The target was a chemotaxis response regulator from Cyanophyceae, described as containing a CheY-like receiver domain and a methylesterase domain.

Target sequence, possibly a single domain: MAPTKVLIVEDSPVAMEVLQRLFKSTPEVEIVGTARNGQEALAMIPRLNPTVICTDFHMEPIDGLELTKQVMANYPRPILVLSNSVKADDTKNVFALLQAGASDIYPKPLGGEYAEYEAIKQKILSKIKLLSGMSVKARPLN

Starting nanobody, numbered sequentially along the chain: QVQLVETGGGLVQPGGSLRLSCTASGFPLSTLNMTWYRQAPGKQRELVAVIGPYPDGTNYTDSVRGRFTISRDNTKNMVYLQMNSLKPEDTAVYYCNVNPLDSWGQGTQVTVSS

Predicted complex (target, then binder):
């Protein structure tokens, strides 16, 4: 079985290292690239043709919301937003991301107990596997 | 292949209640957020409610907060929308969704009129 091709978009070097270790822990995922913001990610996507994009929310230039809008308009594919700052009661950001076409929003596995890290990791990997099989439809820019 | 089927709509008077159901197949419900959208005649589809594994819990658009309740039964792969204190402006076709699906079902019509 071919591994799922993942592009990681993350501006924190510590978070990027954690995510790279997480994805390298399984042969079911191949990291095809890393980007530090939405601008770098947009330049890479046509060349790398990732199956799934994992992006942070807060980044400069071009944040996770704008990245989602551009991807879903121009080269639609599943997007998993990994953020510890977008919470359930953040109606504006949750609804904006879902309306832009983000597939899901989930926390990053940063710090805390090893058991919590492992649970978040396994859920992220499970989400990547599910998303890799989904066909997504373009959403025009508004 | 993901499939979603909506039921439970109908005609109801203002102040009444309806419970919508959404049956999901083709994926484990516990893995992704589930949403309800609605589309009134001549308007764009709008997001009404979300229930997720994360962000944990539920959220609602302001016009329905306190009146509508989203819930799920993972053992049946079902999501529900309990709609109380219905108003004429809630009249719409209601759809459930897992973002970003390529297709939408028929939805279920909710009509609130005296």
């Amino acid at each position: 079985m071919a591994p799922t091709k993942v592009l990681i978009v993350e501006d924190s070097p510590v978070a990027m290292e954690v995510l790279q270790r997480l994805f390298k822990s399984t042969p079911e995922v191949e990291i095809v690239g890393t980007a530090r913001n939405g601008q770098e990610a947009l330049a890479m996507i046509p060349r790398l043709n990732p199956t799934v994009i994992c992006t942070d929310f807060h980044m400069e230039p071009i944040d996770g919301l704008e990245l989602t809008k551009q991807v879903m308009a121009n080269y639609p594919r599943p997007i998993l937003v990994l953020s510890n700052s977008v919470k359930a009661d953040d109606t504006k950001n949750v609804f904006a991301l879902l309306q832009a076409g983000a597939s899901d929003i989930y926390p990053k596995p940063l710090g805390g107990e090893y058991a919590e890290y492992e649970a978040i990791k396994q859920k992220i990997l499970s989400k990547i596997k599910l998303l890799s099989g989904m066909s997504v439809k373009a959403r025009p820019l508004n | 292949q993901v499939q979603l089927v909506e039921t439970g709509g109908g005609l109801v008077q203002p102040g009444g209640s309806l419970r919508l159901s959404c049956t999901a197949s083709g994926f484990p419900l516990s893995t992704l957020n589930m949403t309800w959208y609605r589309q009134a005649p001549g308007k764009q589809r709008e997001l009404v409610a979300v229930i997720g594994p994360y962000p944990d819990g539920t959220n609602y658009t302001d016009s329905v907060r306190g009146r509508f309740t989203i819930s799920r039964d993972n053992t049946k792969n079902m999501v529900y929308l309990q709609m109380n204190s219905l108003k004429p402006e809630d009249t719409a076709v209601y759809y459930c969704n897992v973002n970003p699906l390529d297709s939408w079902g028929q939805g279920t019509q909710v009509t609130v009129s005296s």

All the structures and binding effects that follow were predicted by computation, and none was measured.

## Variant 1

We begin with N33A in the binder's CDR1 and N99P + D102A in its CDR3. The starting design had no reliable pose, so the old residues had no contacts to report. The complex with this variant was predicted to bind more tightly, and the variant became the parent. Ala33 made a backbone hydrogen bond to target Asp104, and binder Ala102 lay against target Ser135. Pro99 rested on target Leu98 and hydrogen-bonded through its backbone to Arg139. Shedding polar groups may have eased burial, but the three edits share the credit.

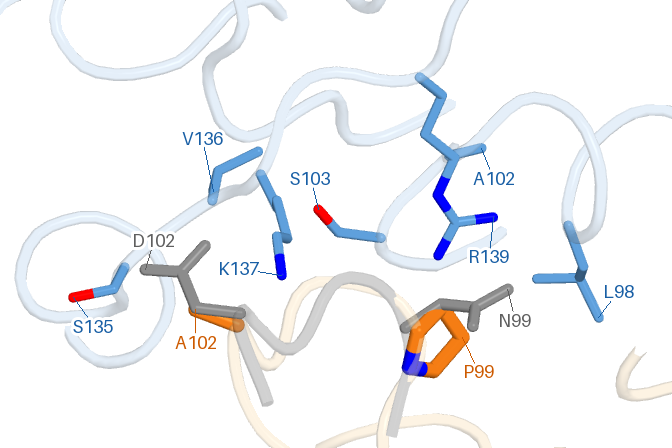
N99P + D102A near target Leu98, Ser135 and Arg139, with old side chains gray, new ones orange and target residues blue. Throughout, dashed lines are the polar contacts of just the one model drawn; the text counts only contacts that most of the models share.

## Variant 2

Next came S30R + Y54P + P99N. In CDR1, Ser30 had grazed target Lys123. CDR2's Tyr54 had lain against target Tyr106 and Pro107, and Pro99 against Leu98. The binder bearing these edits underperformed the parent in the prediction and had no dependable pose. Arginine beside a lysine, a constrained CDR2 backbone and the loss of Pro99 were all plausible causes.

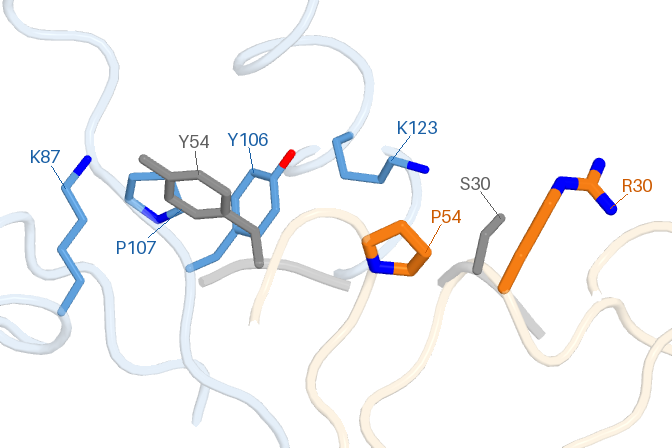
Y54P + S30R laid onto the parent's pose, near target Tyr106, Pro107 and Lys123.

## Variant 3

P100E changed a CDR3 proline that touched target Ser103 and Met134. Applied to the parent, it was predicted to disfavor binding strongly, and no convincing pose emerged. A charge was probably costly in this partly nonpolar spot, close to the target's acidic Asp104.

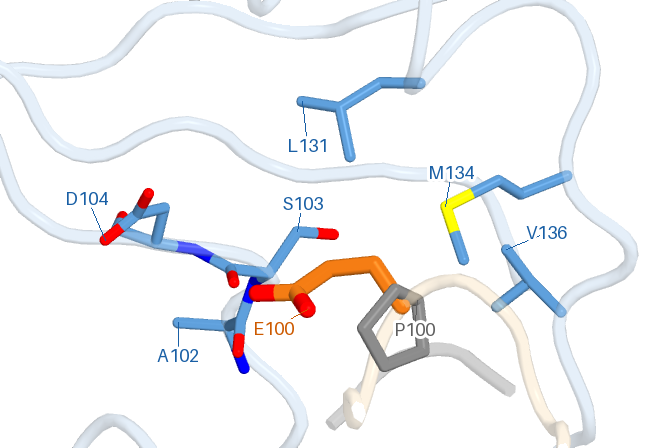
P100E laid onto the parent's pose, near target Ser103, Asp104 and Met134.

## Variant 4

L32W enlarged a CDR1 leucine nestled among target Asp104, Leu130, Leu131 and Met134. Owing to this edit, the modelled complex weakened, and its pose became uncertain. Tryptophan kept the hydrophobic character, so the likely trouble was its size and shape.

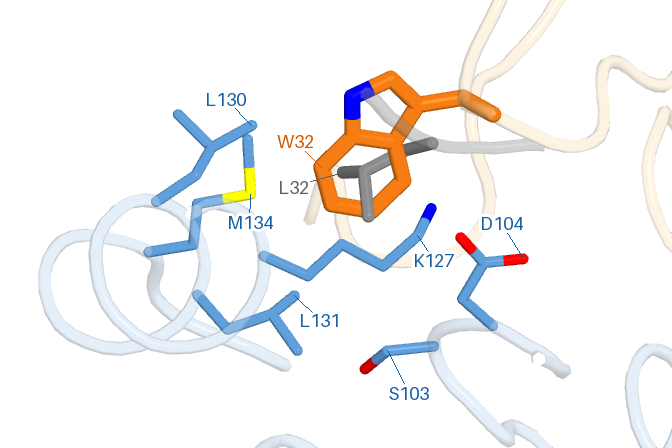
L32W among target Asp104, Leu130, Leu131 and Met134.

## Variant 5

One position earlier, T31L replaced a threonine that touched Lys127 and Leu130 on a target helix, with a backbone hydrogen bond to Lys127. The complex with this variant was predicted to bind more tightly, so T31L was carried forward. Leu31 kept that bond and lay across target Ser126 and Leu130, although binder Ala33 lost its bond to Asp104. The longer aliphatic side chain probably covered the helix better.

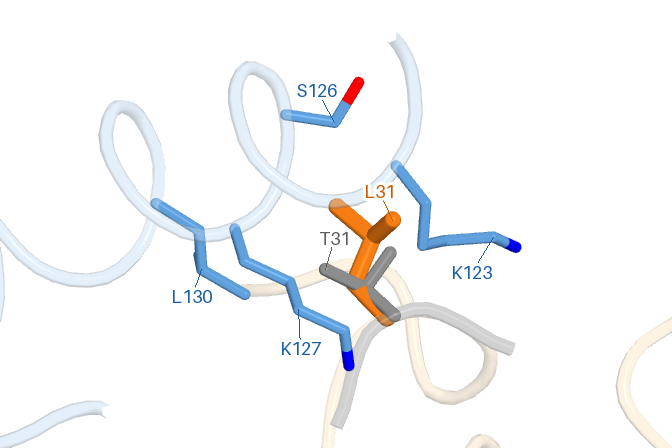
T31L beside target Ser126, Lys127 and Leu130.

## Variant 6

L32F + Y54E altered both CDR1 and CDR2. Leu32 had sat against target Leu130, Leu131 and Met134. Tyr54 had contacted target Ile105, Tyr106 and Pro107 and hydrogen-bonded to the backbone of Val86. The binder bearing this pair was computed to fall far short of the parent, with no trustworthy pose. Another aromatic at 32 may have crowded the site, or glutamate may have suited its nonpolar neighbors poorly.

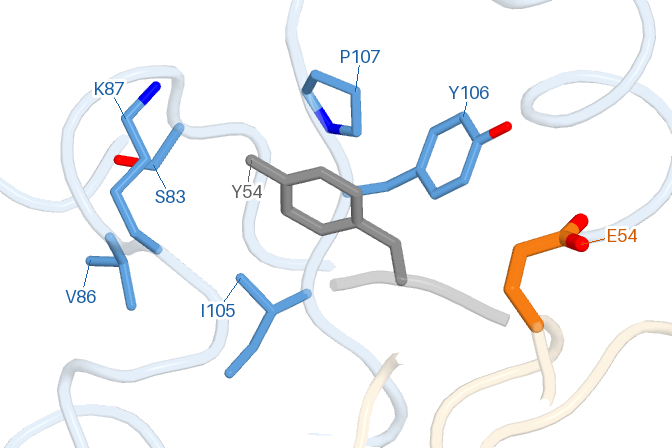
Y54E laid onto the parent's pose, near target Val86, Ile105, Tyr106 and Pro107.

## Variant 7

G52L + Y54V lay entirely in CDR2. Gly52 had made no consistent contact, while Tyr54 had spanned target Val86 and Ile105 through Pro107. Applied to the parent, the pair was predicted to favor binding strongly, and both edits were kept. Leu52 reached target Ala88 and Val94, Val54 touched only Tyr106, and binder Ala33 and Pro53 settled against target Asp104. Leucine plausibly filled space that glycine had left empty, though the smaller residue at 54 may also have helped.

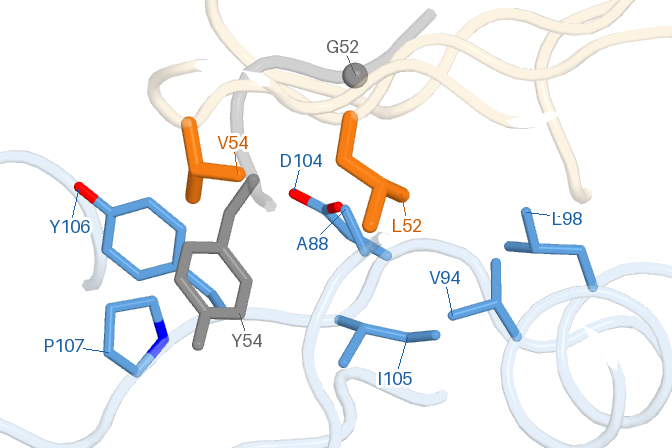
G52L + Y54V near target Ala88, Val94, Asp104 and Tyr106.

## Variant 8

Between those positions, P53N replaced the proline resting on target Asp104. With this edit, the predicted complex held about as well as before, and the parent stayed. Asn53 only brushed target Tyr106, Lys123 and Lys127. Binder Leu31 and Leu32 gained contact with Lys127, while Leu32 left Met134. The gains and losses seemed to cancel.

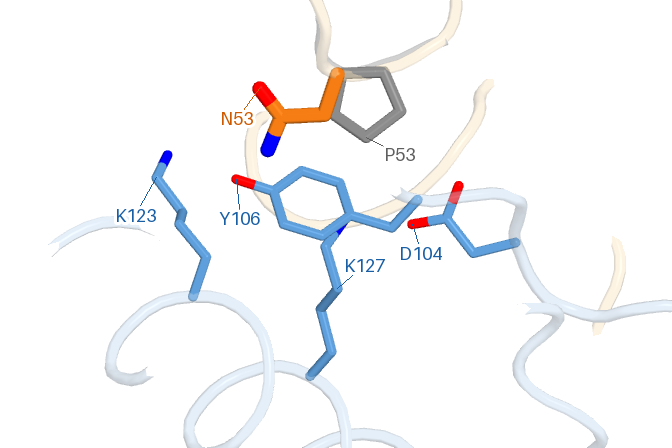
P53N near target Asp104, Tyr106, Lys123 and Lys127.

## Variant 9

Back in CDR3, A102S added a hydroxyl to a binder alanine that touched target Lys137. The complex with this variant was predicted to bind about as tightly as the parent's. Ser102 contacted target Val136 as well as Lys137, but its hydroxyl found no hydrogen-bond partner on the target, which may explain the indifference.

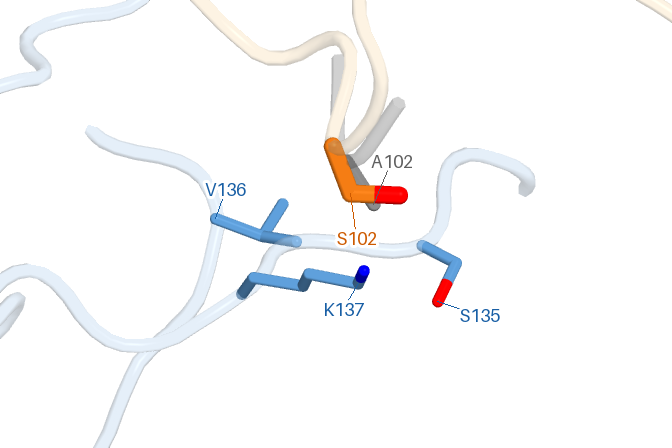
A102S beside target Val136 and Lys137.

## Variant 10

L31Y + G57N + L101I touched all three CDRs. Leu31 had covered target Ser126 and Leu130 and bonded to Lys127. Binder Gly57 and Leu101 had only skimmed target Ala88 and Ser135, respectively. The binder bearing these edits performed like the parent in the prediction and was set aside. Tyr31 hardly reached Leu130, whereas Asn57 met Ala88 and Ile101 met Met134. Other binder residues gained contact with target Leu98 and Lys127 but lost some with Asp104, Leu130 and Leu131. Gains elsewhere may have masked a poorer fit at 31.

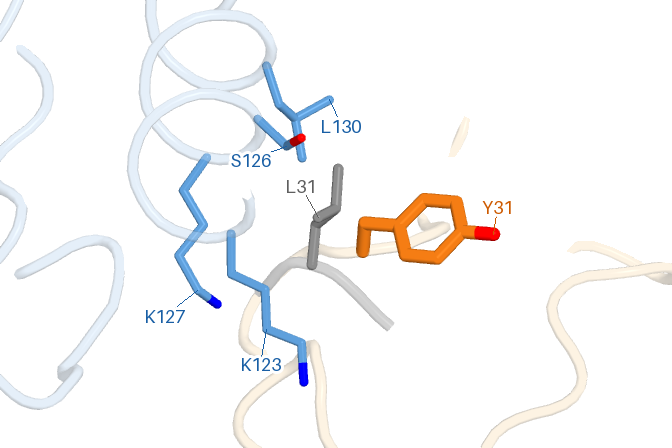
L31Y beside target Ser126, Lys127 and Leu130.

## Variant 11

Then came A33F + N59P + A102Q. Ala33 had touched target Leu98 and Asp104, and binder Ala102 had touched Lys137. In CDR2, Asn59 had lain against target Thr91 and Phe95, hydrogen-bonding to Thr91 and the backbone of Ala88. Applied to the parent, these edits were expected to disfavor binding heavily.

Yet each new residue gained a neighbor on the target. Phe33 added Ile105, Pro59 added Val94, and Gln102 added Val136, plus a hydrogen bond to Lys137's backbone. Proline, however, lost the asparagine's hydrogen bonds, and binder Leu32 slipped off Leu131 and Met134. Those losses, or crowding by Phe33, could have outweighed the additions.

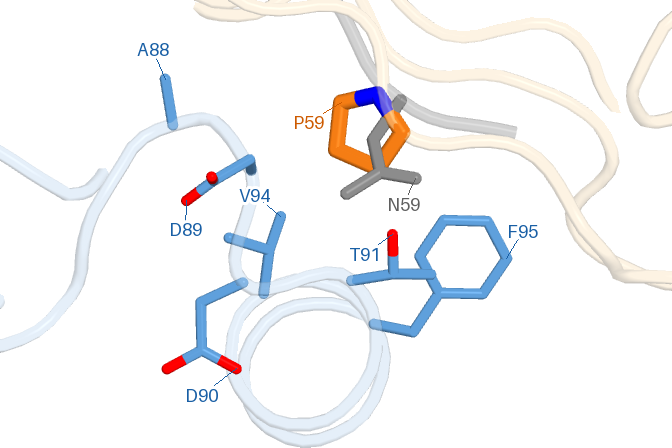
N59P near target Ala88, Thr91, Val94 and Phe95.

## Variant 12

N97F replaced a CDR3 asparagine at the fringe of target Arg139. After this edit, the modelled complex was about as stable as before. Phe97 lay against the arginine, a pairing that often suits aromatic rings, but binder Ala102 lost Lys137. One peripheral contact had apparently been traded for another.

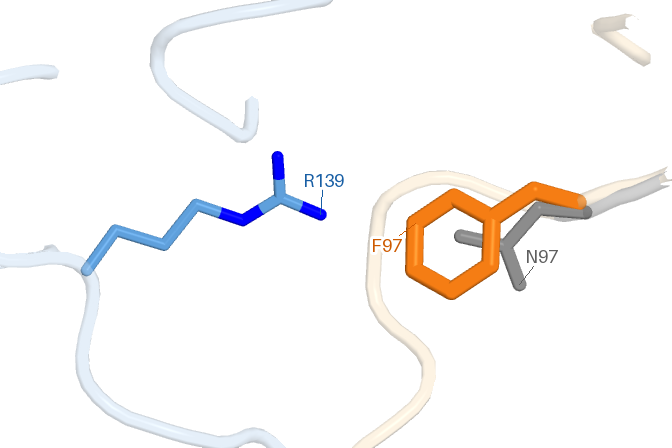
N97F beside target Arg139.

## Variant 13

P100V returned to the proline against target Ser103 and Met134. The complex with this variant was predicted to bind about as tightly as the parent's. Val100 kept those neighbors and added target Pro78 and Val136. Recall the glutamate here: the site seemed to want a compact nonpolar residue, with no special need for proline's ring.

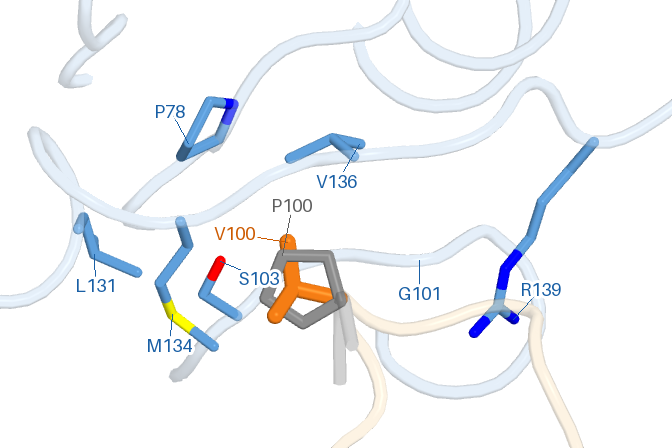
P100V among target Pro78, Ser103, Met134 and Val136.

## Variant 14

A102P again changed the binder alanine next to target Lys137. The binder bearing it matched the parent in the prediction, and Pro102 kept the same contact. Alanine, serine and proline all served alike, suggesting a tolerant edge of the interface.

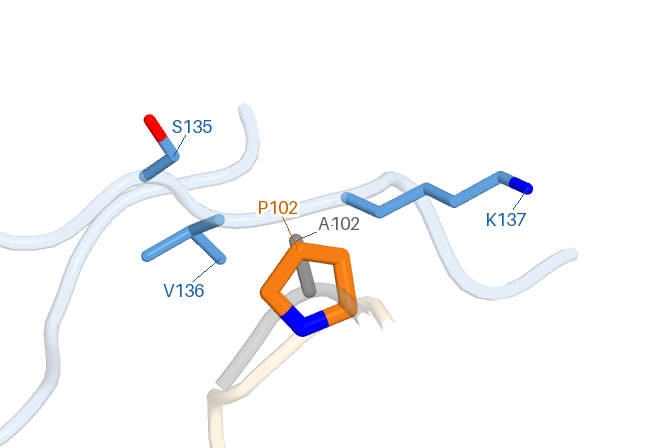
A102P near target Ser135, Val136 and Lys137.

## Variant 15

L52V shortened the CDR2 leucine that reached target Ala88 and Val94. Applied to the parent, it was predicted to disfavor binding sharply. Val52 only grazed target Val94 and Ile105. Binder Ala33 and Pro53 came away from Asp104, and Leu32 from Leu131, and new contacts elsewhere did not compensate. This single edit showed that Leu52 mattered in its own right, probably because its reach seated the surrounding loops.

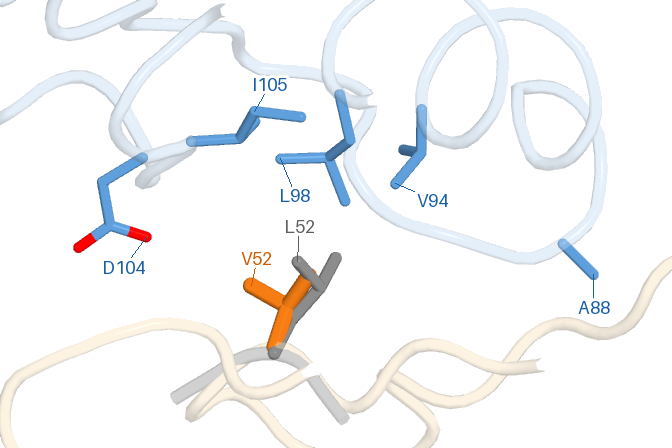
L52V near target Ala88, Val94 and Ile105.

## Variant 16

P53S revisited the CDR2 proline lying on target Asp104. Owing to this edit, the predicted complex strengthened, and the variant became the parent. Ser53 hydrogen-bonded to target Asp104 and Lys127, and its backbone also bonded to Asp104. Binder Ala33 paired backbone to backbone with target Ser103, Pro28 met Leu130 and Thr35 met Leu98, though Leu32 left Met134.

Why serine, when asparagine had changed little? Both restore the backbone NH that proline lacks, but the short hydroxyl side chain apparently fitted the charged pair better.

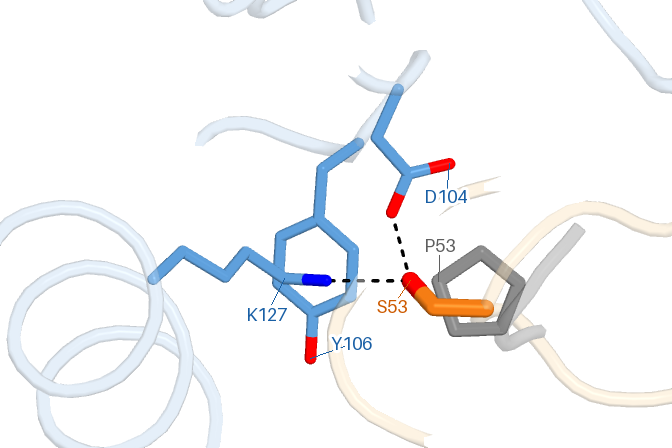
P53S near target Asp104, Tyr106 and Lys127.

## Variant 17

F27S removed a CDR1 ring that rested on target Leu130 and Met134. The complex with this variant was predicted to bind about as tightly as the parent's, so Phe27 stayed. Ser27 scarcely touched Leu130, and the contacts do not explain why the loss cost so little.

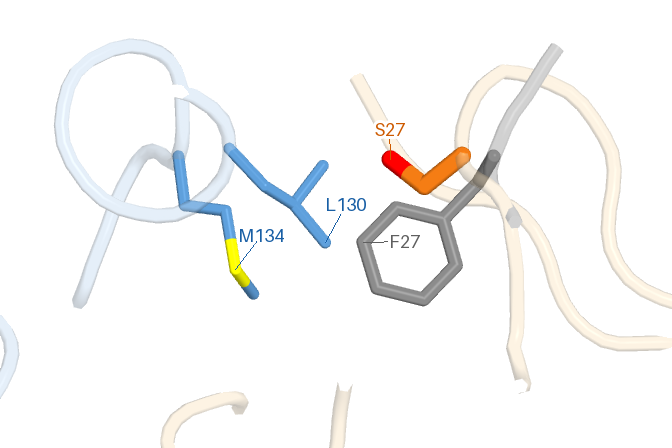
F27S beside target Leu130 and Met134.

## What the predictions favor

The best design was variant 16, carrying T31L + N33A + G52L + P53S + Y54V + N99P + D102A. It had a confidently modelled interface and was predicted to bind far better than the start.

Final sequence: QVQLVETGGGLVQPGGSLRLSCTASGFPLSLLAMTWYRQAPGKQRELVAVILSVPDGTNYTDSVRGRFTISRDNTKNMVYLQMNSLKPEDTAVYYCNVPPLASWGQGTQVTVSS

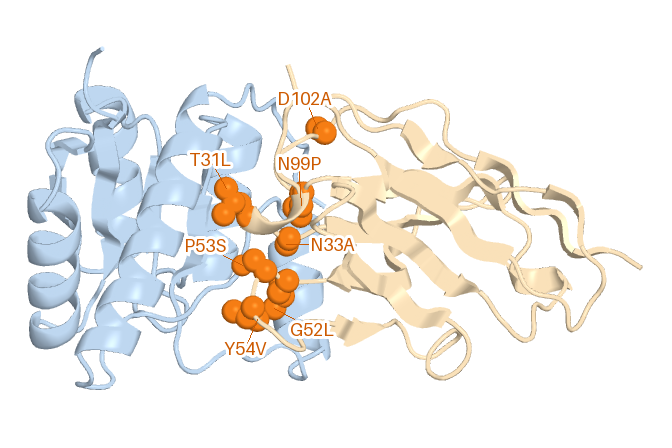
The whole final complex, with the target pale blue, the binder pale orange and side chains that differ from the start as orange spheres.

So what did this target want? The predictions favored aliphatic side chains of the right length on two helical patches. On one, binder Leu31 and Leu32 covered target Leu130 and its neighbors. On the other, binder Leu52, Val50, Leu47 and Pro99 gathered around target Phe95 and Leu98, with Leu52 also reaching Ala88 and Ile105. Between the patches, a small hydrogen-bonding serine at binder position 53 suited target Asp104 and Lys127. Ala33, Val54 and Pro99 belonged to favored combinations but were never tested alone, and neither was Asn59, with its hydrogen bonds to target Ala88 and Thr91.

Binder position 100 accepted proline or valine, while 27, 97 and 102 tolerated the single edits tried. The predictions argued against tryptophan at 32, glutamate at 100 and shortening Leu52 to valine. With less certainty, because other edits came along, they also argued against phenylalanine at 32 or 33, proline or glutamate at 54, and proline at 59.